User: The target is a HAD family hydrolase from Rossellomorea marisflavi: MIKAVCFDLDNTLLDRDKSLHSFLEDQYARLNMFEHVEKDPFMDRFIELDDRGYVWKDIVYETLIREFDLRGCTIEELLSDYLTHFHHHCIPLGPVEEVLKELRARGMLIGIISNGFHQFQSDNLKALSIHLYAHTILISESEGLRKPDKRIFQSIAGKMGVKVEECAFVGDHPINDVKGAKDAGMTSIWLRGDGYSVPDHADAIIDQLPDLMGVLRNLDVERPTLPRHNSSESI

The starting design is a 72-residue minibinder: MPRRRLPTEEEKAAFRAELEALIEAFAEKQGLSPERLEQMLGWLKAAVGDPGFSFRQIRVALALFMKRVAEE

Folding the sequences together gives this model.
Amino acid sequence: MIKAVCFDLDNTLLDRDKSLHSFLEDQYARLNMFEHVEKDPFMDRFIELDDRGYVWKDIVYETLIREFDLRGCTIEELLSDYLTHFHHHCIPLGPVEEVLKELRARGMLIGIISNGFHQFQSDNLKALSIHLYAHTILISESEGLRKPDKRIFQSIAGKMGVKVEECAFVGDHPINDVKGAKDAGMTSIWLRGDGYSVPDHADAIIDQLPDLMGVLRNLDVERPTLPRHNSSESI
Amino acid sequence: MPRRRLPTEEEKAAFRAELEALIEAFAEKQGLSPERLEQMLGWLKAAVGDPGFSFRQIRVALALFMKRVAEE
Repeated sequence: MIKAVCFDLDNTLLDRDKSLHSFLEDQYARLNMFEHVEKDPFMDRFIELDDRGYVWKDIVYETLIREFDLRGCTIEELLSDYLTHFHHHCIPLGPVEEVLKELRARGMLIGIISNGFHQFQSDNLKALSIHLYAHTILISESEGLRKPDKRIFQSIAGKMGVKVEECAFVGDHPINDVKGAKDAGMTSIWLRGDGYSVPDHADAIIDQLPDLMGVLRNLDVERPTLPRHNSSESI
Repeated sequence: MPRRRLPTEEEKAAFRAELEALIEAFAEKQGLSPERLEQMLGWLKAAVGDPGFSFRQIRVALALFMKRVAEE
């Protein structure tokens, strides 16, 4: 029986793509070094270079300074602006608060595992009010462990007082989230994300967060005796 | 486009030693408690060990951390 649901943050609860776009519009409008730069080419290039957050931001800004001939600025100033202002632009990925409230109403524990800087990710999850619903939040920098290392999944289960087999993990990254959680012994639920092939090892696939409730209900019905369609079976 | 080149263990150790000295000097200047100093040193150790962060990102994050502490 699933007693806890753990989530990734970026592109699972936080719409990082829309949040980044909102931040970039704001950064472009606020800072003087962009006065001679067209907005759409700058923003399109940032998003391309960023590669959905997997490229170090100092490399992104170094490249943009060079390509757009930005003057009167440093990589450090732009990076500091990113780290301190991004949280003002956090947009939830669908009806996040409604889903988290429903999980709590069902008596489930909620966990968060995010790879990233503690202060940055903490600011973002607080901007979405996720801290009001989560029992335990693990951020890789603070833990000295990152997804997909199974020890971070084992740690969150331990801190919530449940077995890993009693946890489901919801995330968009086929390796860091889905394979990582599965290898740790959790039920792994892939939230379909742009740019990924369907992972072979997901126990269930959802297209949007509200679909999670149906997956969890099916796991409860089929758990002991009656496997029907095996789309969400685990343990 | 380079996505990242991971530093060697020697490069990490040298970078960490440099920033530990900065944190220790800051702690003395600000009169920080031993607990706050240990928190900042622990933060640095974890950040340097994480391949998701460049050394430049860590420097900027440390400067922001120090600014917040100084404003308390």

How does it sit on the target?

Advisor: Every structure and effect on binding here comes from computation, not experiment. The binder's loop from Asp50 to Ser54 lies against target Trp56, Asp58, Phe117 and Arg146. Its third helix also meets Phe117 and runs along the target helix spanning Ile75 to Thr84. Its second helix touches target Glu141, and its N-terminal tail reaches target Trp56.

User: Does editing binder Arg56 to Tyr sacrifice binding strength?

Advisor: Yes, predicted strength falls sharply. In the parent, meaning the best design so far, this third-helix arginine forms salt bridges with target Asp58 and Glu76 and rests on Ile75. The variant cannot be placed reliably, plausibly because neutral tyrosine cannot pair with those charges.

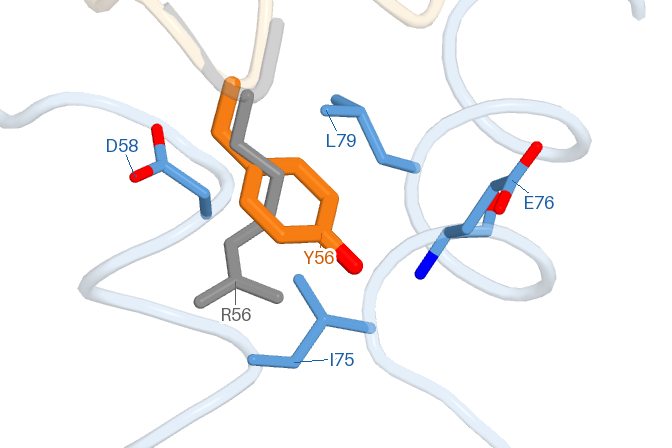
Binder Arg56 to Tyr, with the old side chain gray, the new one orange, and target Asp58, Ile75, Glu76 and Leu79 blue. Dashes in these pictures mark polar contacts in a single prediction; only those that persist from model to model count as bonds in the text.

User: If the binder carries Ser54 to Asp, does binding get stronger?

Advisor: No, it is predicted to weaken greatly. The loop serine lies against target Trp56 and hydrogen-bonds to Asp58. No dependable pose emerges with aspartate, which probably repels that acidic partner.

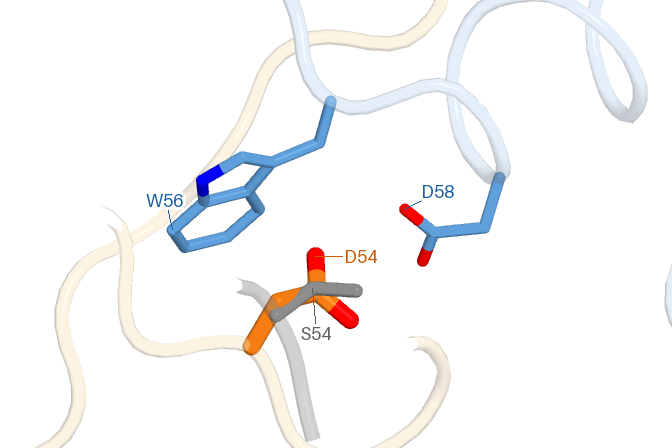
Binder Ser54 to Asp, laid onto the parent's pose beside target Trp56 and Asp58.

User: How does Pro51 to Glu alter the interaction?

Advisor: The modelled interaction is greatly diminished. This loop proline touches target Arg146, and its backbone hydrogen-bonds to target Trp56. The variant's placement is uncertain, so proline's rigidity may be what holds the loop in shape.

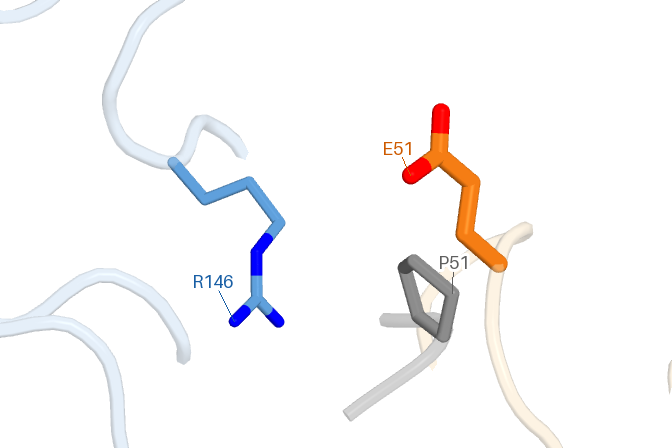
Binder Pro51 to Glu, laid onto the parent's pose beside target Arg146.

User: With Arg68 to Gln, does the binder hold on more firmly?

Advisor: No, less firmly, by prediction. The third-helix arginine leans on target Gln119, which the shorter glutamine only grazes, and binder Phe53 loses contact with target Glu141. Reach or positive charge may matter here.

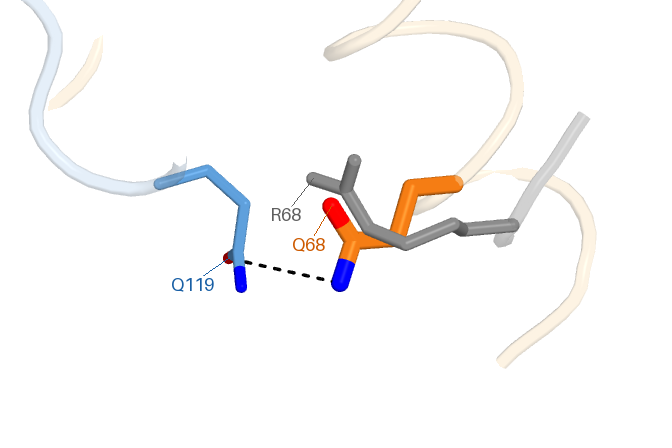
Binder Arg68 to Gln beside target Gln119.

User: Does the Ile58 to Leu variant bind more tightly than the parent?

Advisor: No, it is expected to bind far less tightly. The third-helix isoleucine sits against target Phe117, while leucine yields no trustworthy arrangement. Both are hydrophobic and equal in size, so the position of the branch probably matters.

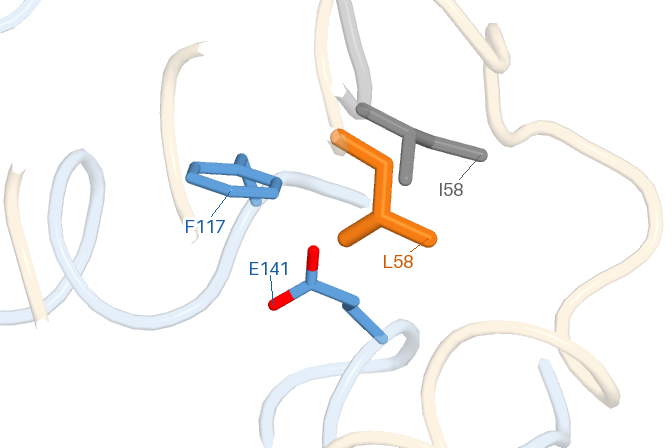
Binder Ile58 to Leu near target Phe117 and Glu141.

User: Tell me whether Leu64 to Phe affects binding.

Advisor: It seems to: predicted binding weakens severely. This third-helix leucine lies on target Leu83 and Thr84. The variant finds no convincing pose, perhaps because the ring is too bulky to fit between the helices.

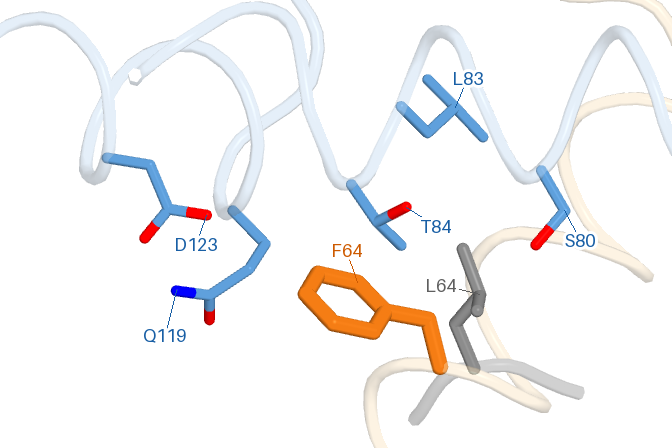
Binder Leu64 to Phe near target Ser80, Leu83 and Thr84.

User: Does Phe53 to Ile cost binding strength?

Advisor: Yes, computed strength drops. The loop phenylalanine contacts target Gly116, Phe117 and Glu141, whereas isoleucine keeps only Phe117. Binder Gln57 and Ile58 also lose that target ring, and binder Asp50 stops packing against target Arg146, suggesting that phenylalanine helps seat its neighbours.

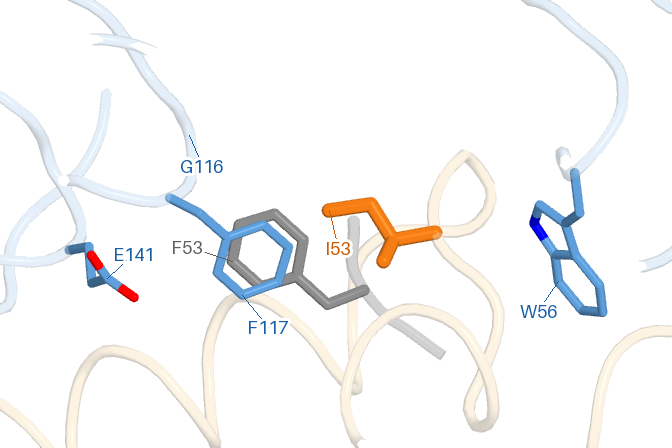
Binder Phe53 to Ile among target Trp56, Gly116, Phe117 and Glu141.

User: If the binder carries Ser54 to Thr, does binding strengthen?

Advisor: No, it weakens in the prediction. Threonine keeps serine's contacts and also presses against target Asp58. However, binder Pro51 loses its hydrogen bond to target Trp56, and binder Gln57 loses both Trp56 and the target's Lys57 backbone. The extra methyl may displace a closely fitted loop.

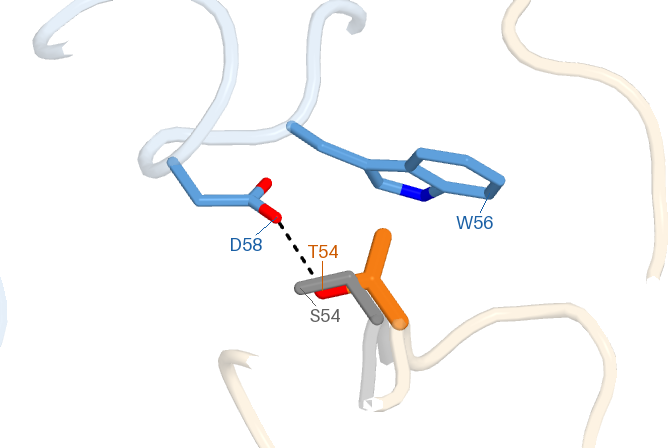
Binder Ser54 to Thr beside target Trp56 and Asp58.

User: State how Gln57 to Glu alters the interaction.

Advisor: The predicted interaction is enhanced, and this variant becomes the parent. Like glutamine, the third-helix glutamate touches target Trp56, Leu79 and Phe117 and hydrogen-bonds to the Lys57 backbone. A carboxylate may accept that bond more strongly, but it also sits near the like charge of target Asp58, so the contacts do not clearly explain the gain.

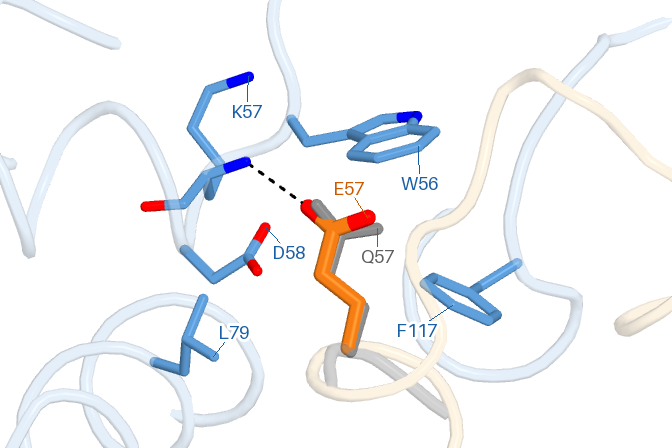
Binder Gln57 to Glu among target Trp56, Lys57, Asp58, Leu79 and Phe117.

User: Given Ala46 to Arg, does the binder grip more firmly?

Advisor: No, about as firmly as before in the model, so the edit is not kept. The second-helix alanine only brushes target Glu141 and Gly144. Arginine hydrogen-bonds to the backbones of target Glu141 and Ser142 and lies against Ser142 and Gly144. The cost of immobilizing a long side chain may offset those gains.

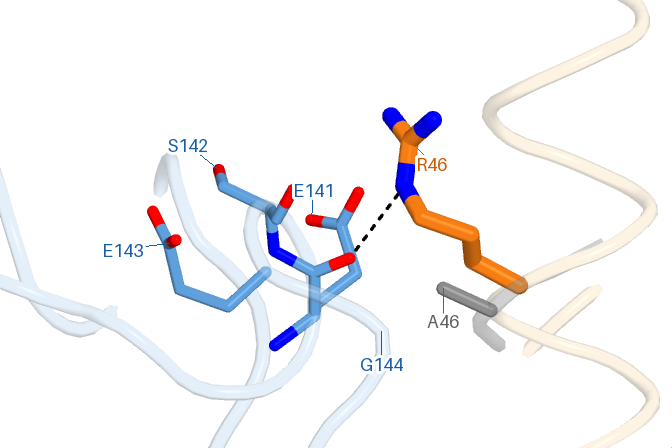
Binder Ala46 to Arg beside target Glu141, Ser142, Glu143 and Gly144.

User: Does the Met1 to Val variant bind more tightly than the parent?

Advisor: No, about as tightly, by prediction, and methionine stays. It touches target Leu49, while valine has no lasting partner, and binder Pro2 loses target Ile59. These contacts at the tail's tip appear to contribute little.

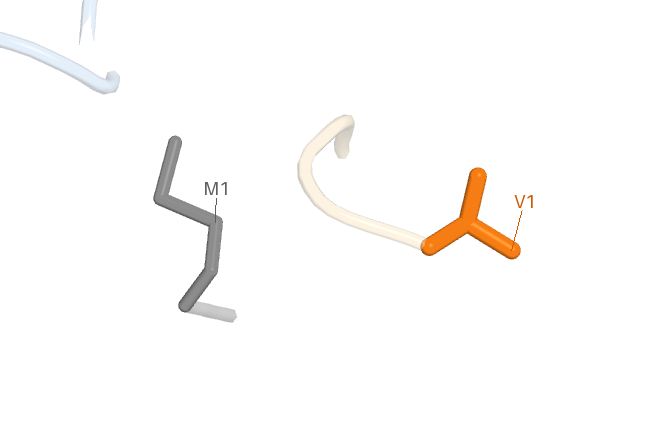
Binder Met1 to Val, with the parent laid onto the new pose and no target residue close enough to draw.

User: Tell me whether Arg16 to Leu affects binding.

Advisor: It seems to: predicted binding improves, and the new parent carries both Leu16 and Glu57. Neither side chain at this first-helix position steadily touches the target. Elsewhere, binder Trp43 gains target His118, while binder Met1 and Pro2 lose target Leu49 and Ile59. Leucine might stabilize the binder's own fold, but the contacts leave the cause open.

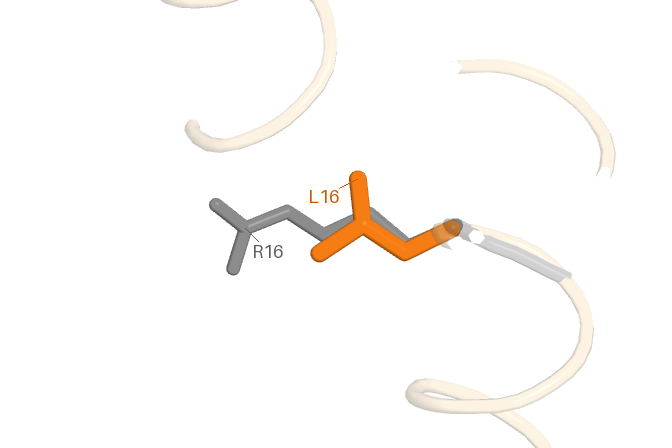
Binder Arg16 to Leu, with no target residue close enough to draw.

User: Does Arg3 to Lys sacrifice binding strength?

Advisor: No, computed strength is roughly preserved, and the parent stands. Either tail residue just skims target Ile59. Binder Met1 regains target Leu49 and binder Arg4 forms a salt bridge with target Asp58, without evident benefit.

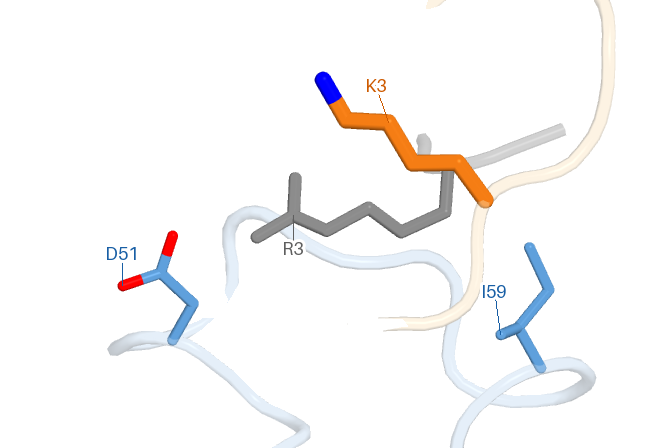
Binder Arg3 to Lys near target Asp51 and Ile59.

User: If the binder carries Gly49 to Ser, does binding get stronger?

Advisor: No, it is expected to stay about the same, so glycine remains. Neither residue makes a persistent target contact from the end of the second helix, where there seems to be room for a small side chain.

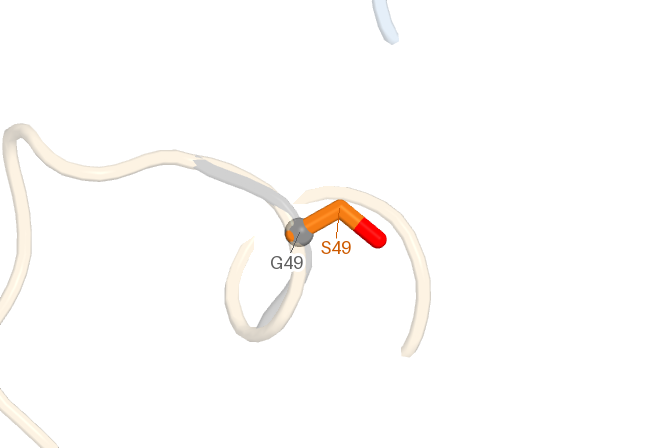
Binder Gly49 to Ser, with no target residue near enough to show.

User: How does Phe53 to Leu alter the interaction?

Advisor: The modelled interaction is greatly diminished. Leucine keeps target Phe117 but loses Gly116 and Glu141. Binder Trp43 trades target His118 and Ser142 for Phe117. Binder Val60 gains target Leu83 and binder Arg68 hydrogen-bonds to target Gln119, but these do not compensate. As with isoleucine, an aliphatic side chain seems unable to replace the broad, flat ring.

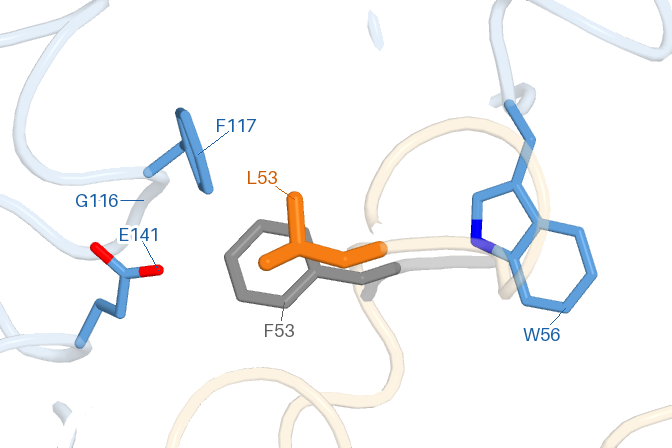
Binder Phe53 to Leu among target Trp56, Gly116, Phe117 and Glu141.

User: With Leu6 to Gln, does the binder hold on more firmly?

Advisor: No, its predicted hold is about the same, and leucine is retained. Both tail residues rest against target Trp56, so this contact apparently does not require a strongly hydrophobic side chain.

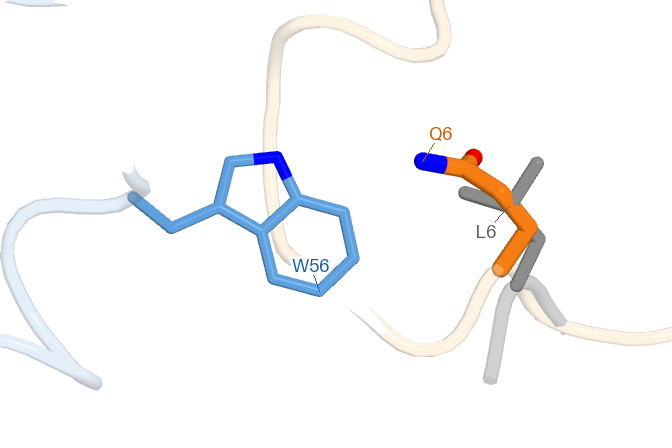
Binder Leu6 to Gln beside target Trp56.

User: Which design comes out best overall?

Advisor: The one combining Gln57 to Glu and Arg16 to Leu, which is predicted to bind far better than the start and has a confidently modelled interface: MPRRRLPTEEEKAAFLAELEALIEAFAEKQGLSPERLEQMLGWLKAAVGDPGFSFREIRVALALFMKRVAEE

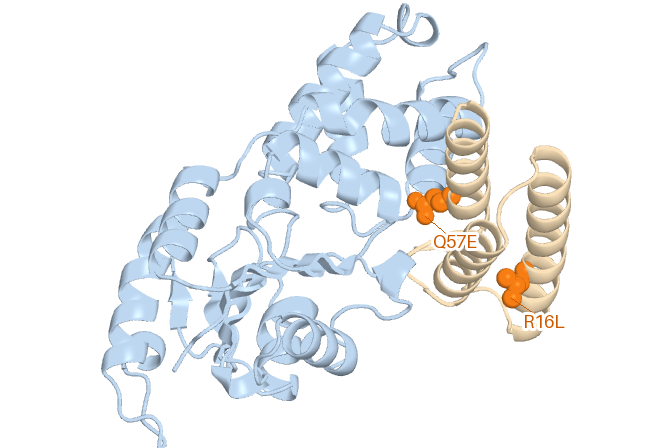
The final complex, with the target pale blue, the binder pale orange, and binder Leu16 and Glu57 as orange spheres.

User: What does this target want from a binder?

Advisor: The predictions favor a closely fitted loop and helix around target Trp56 and Phe117. In the binder's loop, that means rigid Pro51, aromatic Phe53 and small Ser54 bonding to target Asp58. In its third helix, they favor positive Arg56 facing target Asp58 and Glu76, Glu57 reaching the target's Lys57 backbone, beta-branched Ile58 on target Phe117, medium-sized Leu64 on target Leu83 and Thr84, and long Arg68 by target Gln119 and Asp123. Away from the interface, binder Leu16 is favored for unclear reasons.

They argue against an aliphatic residue at binder position 53, an acid or extra bulk at 54, aromatic rings at 56 or 64, and even the swap to leucine at 58. The edits tried in the tail and second helix leave predicted binding about the same, even when they add contacts.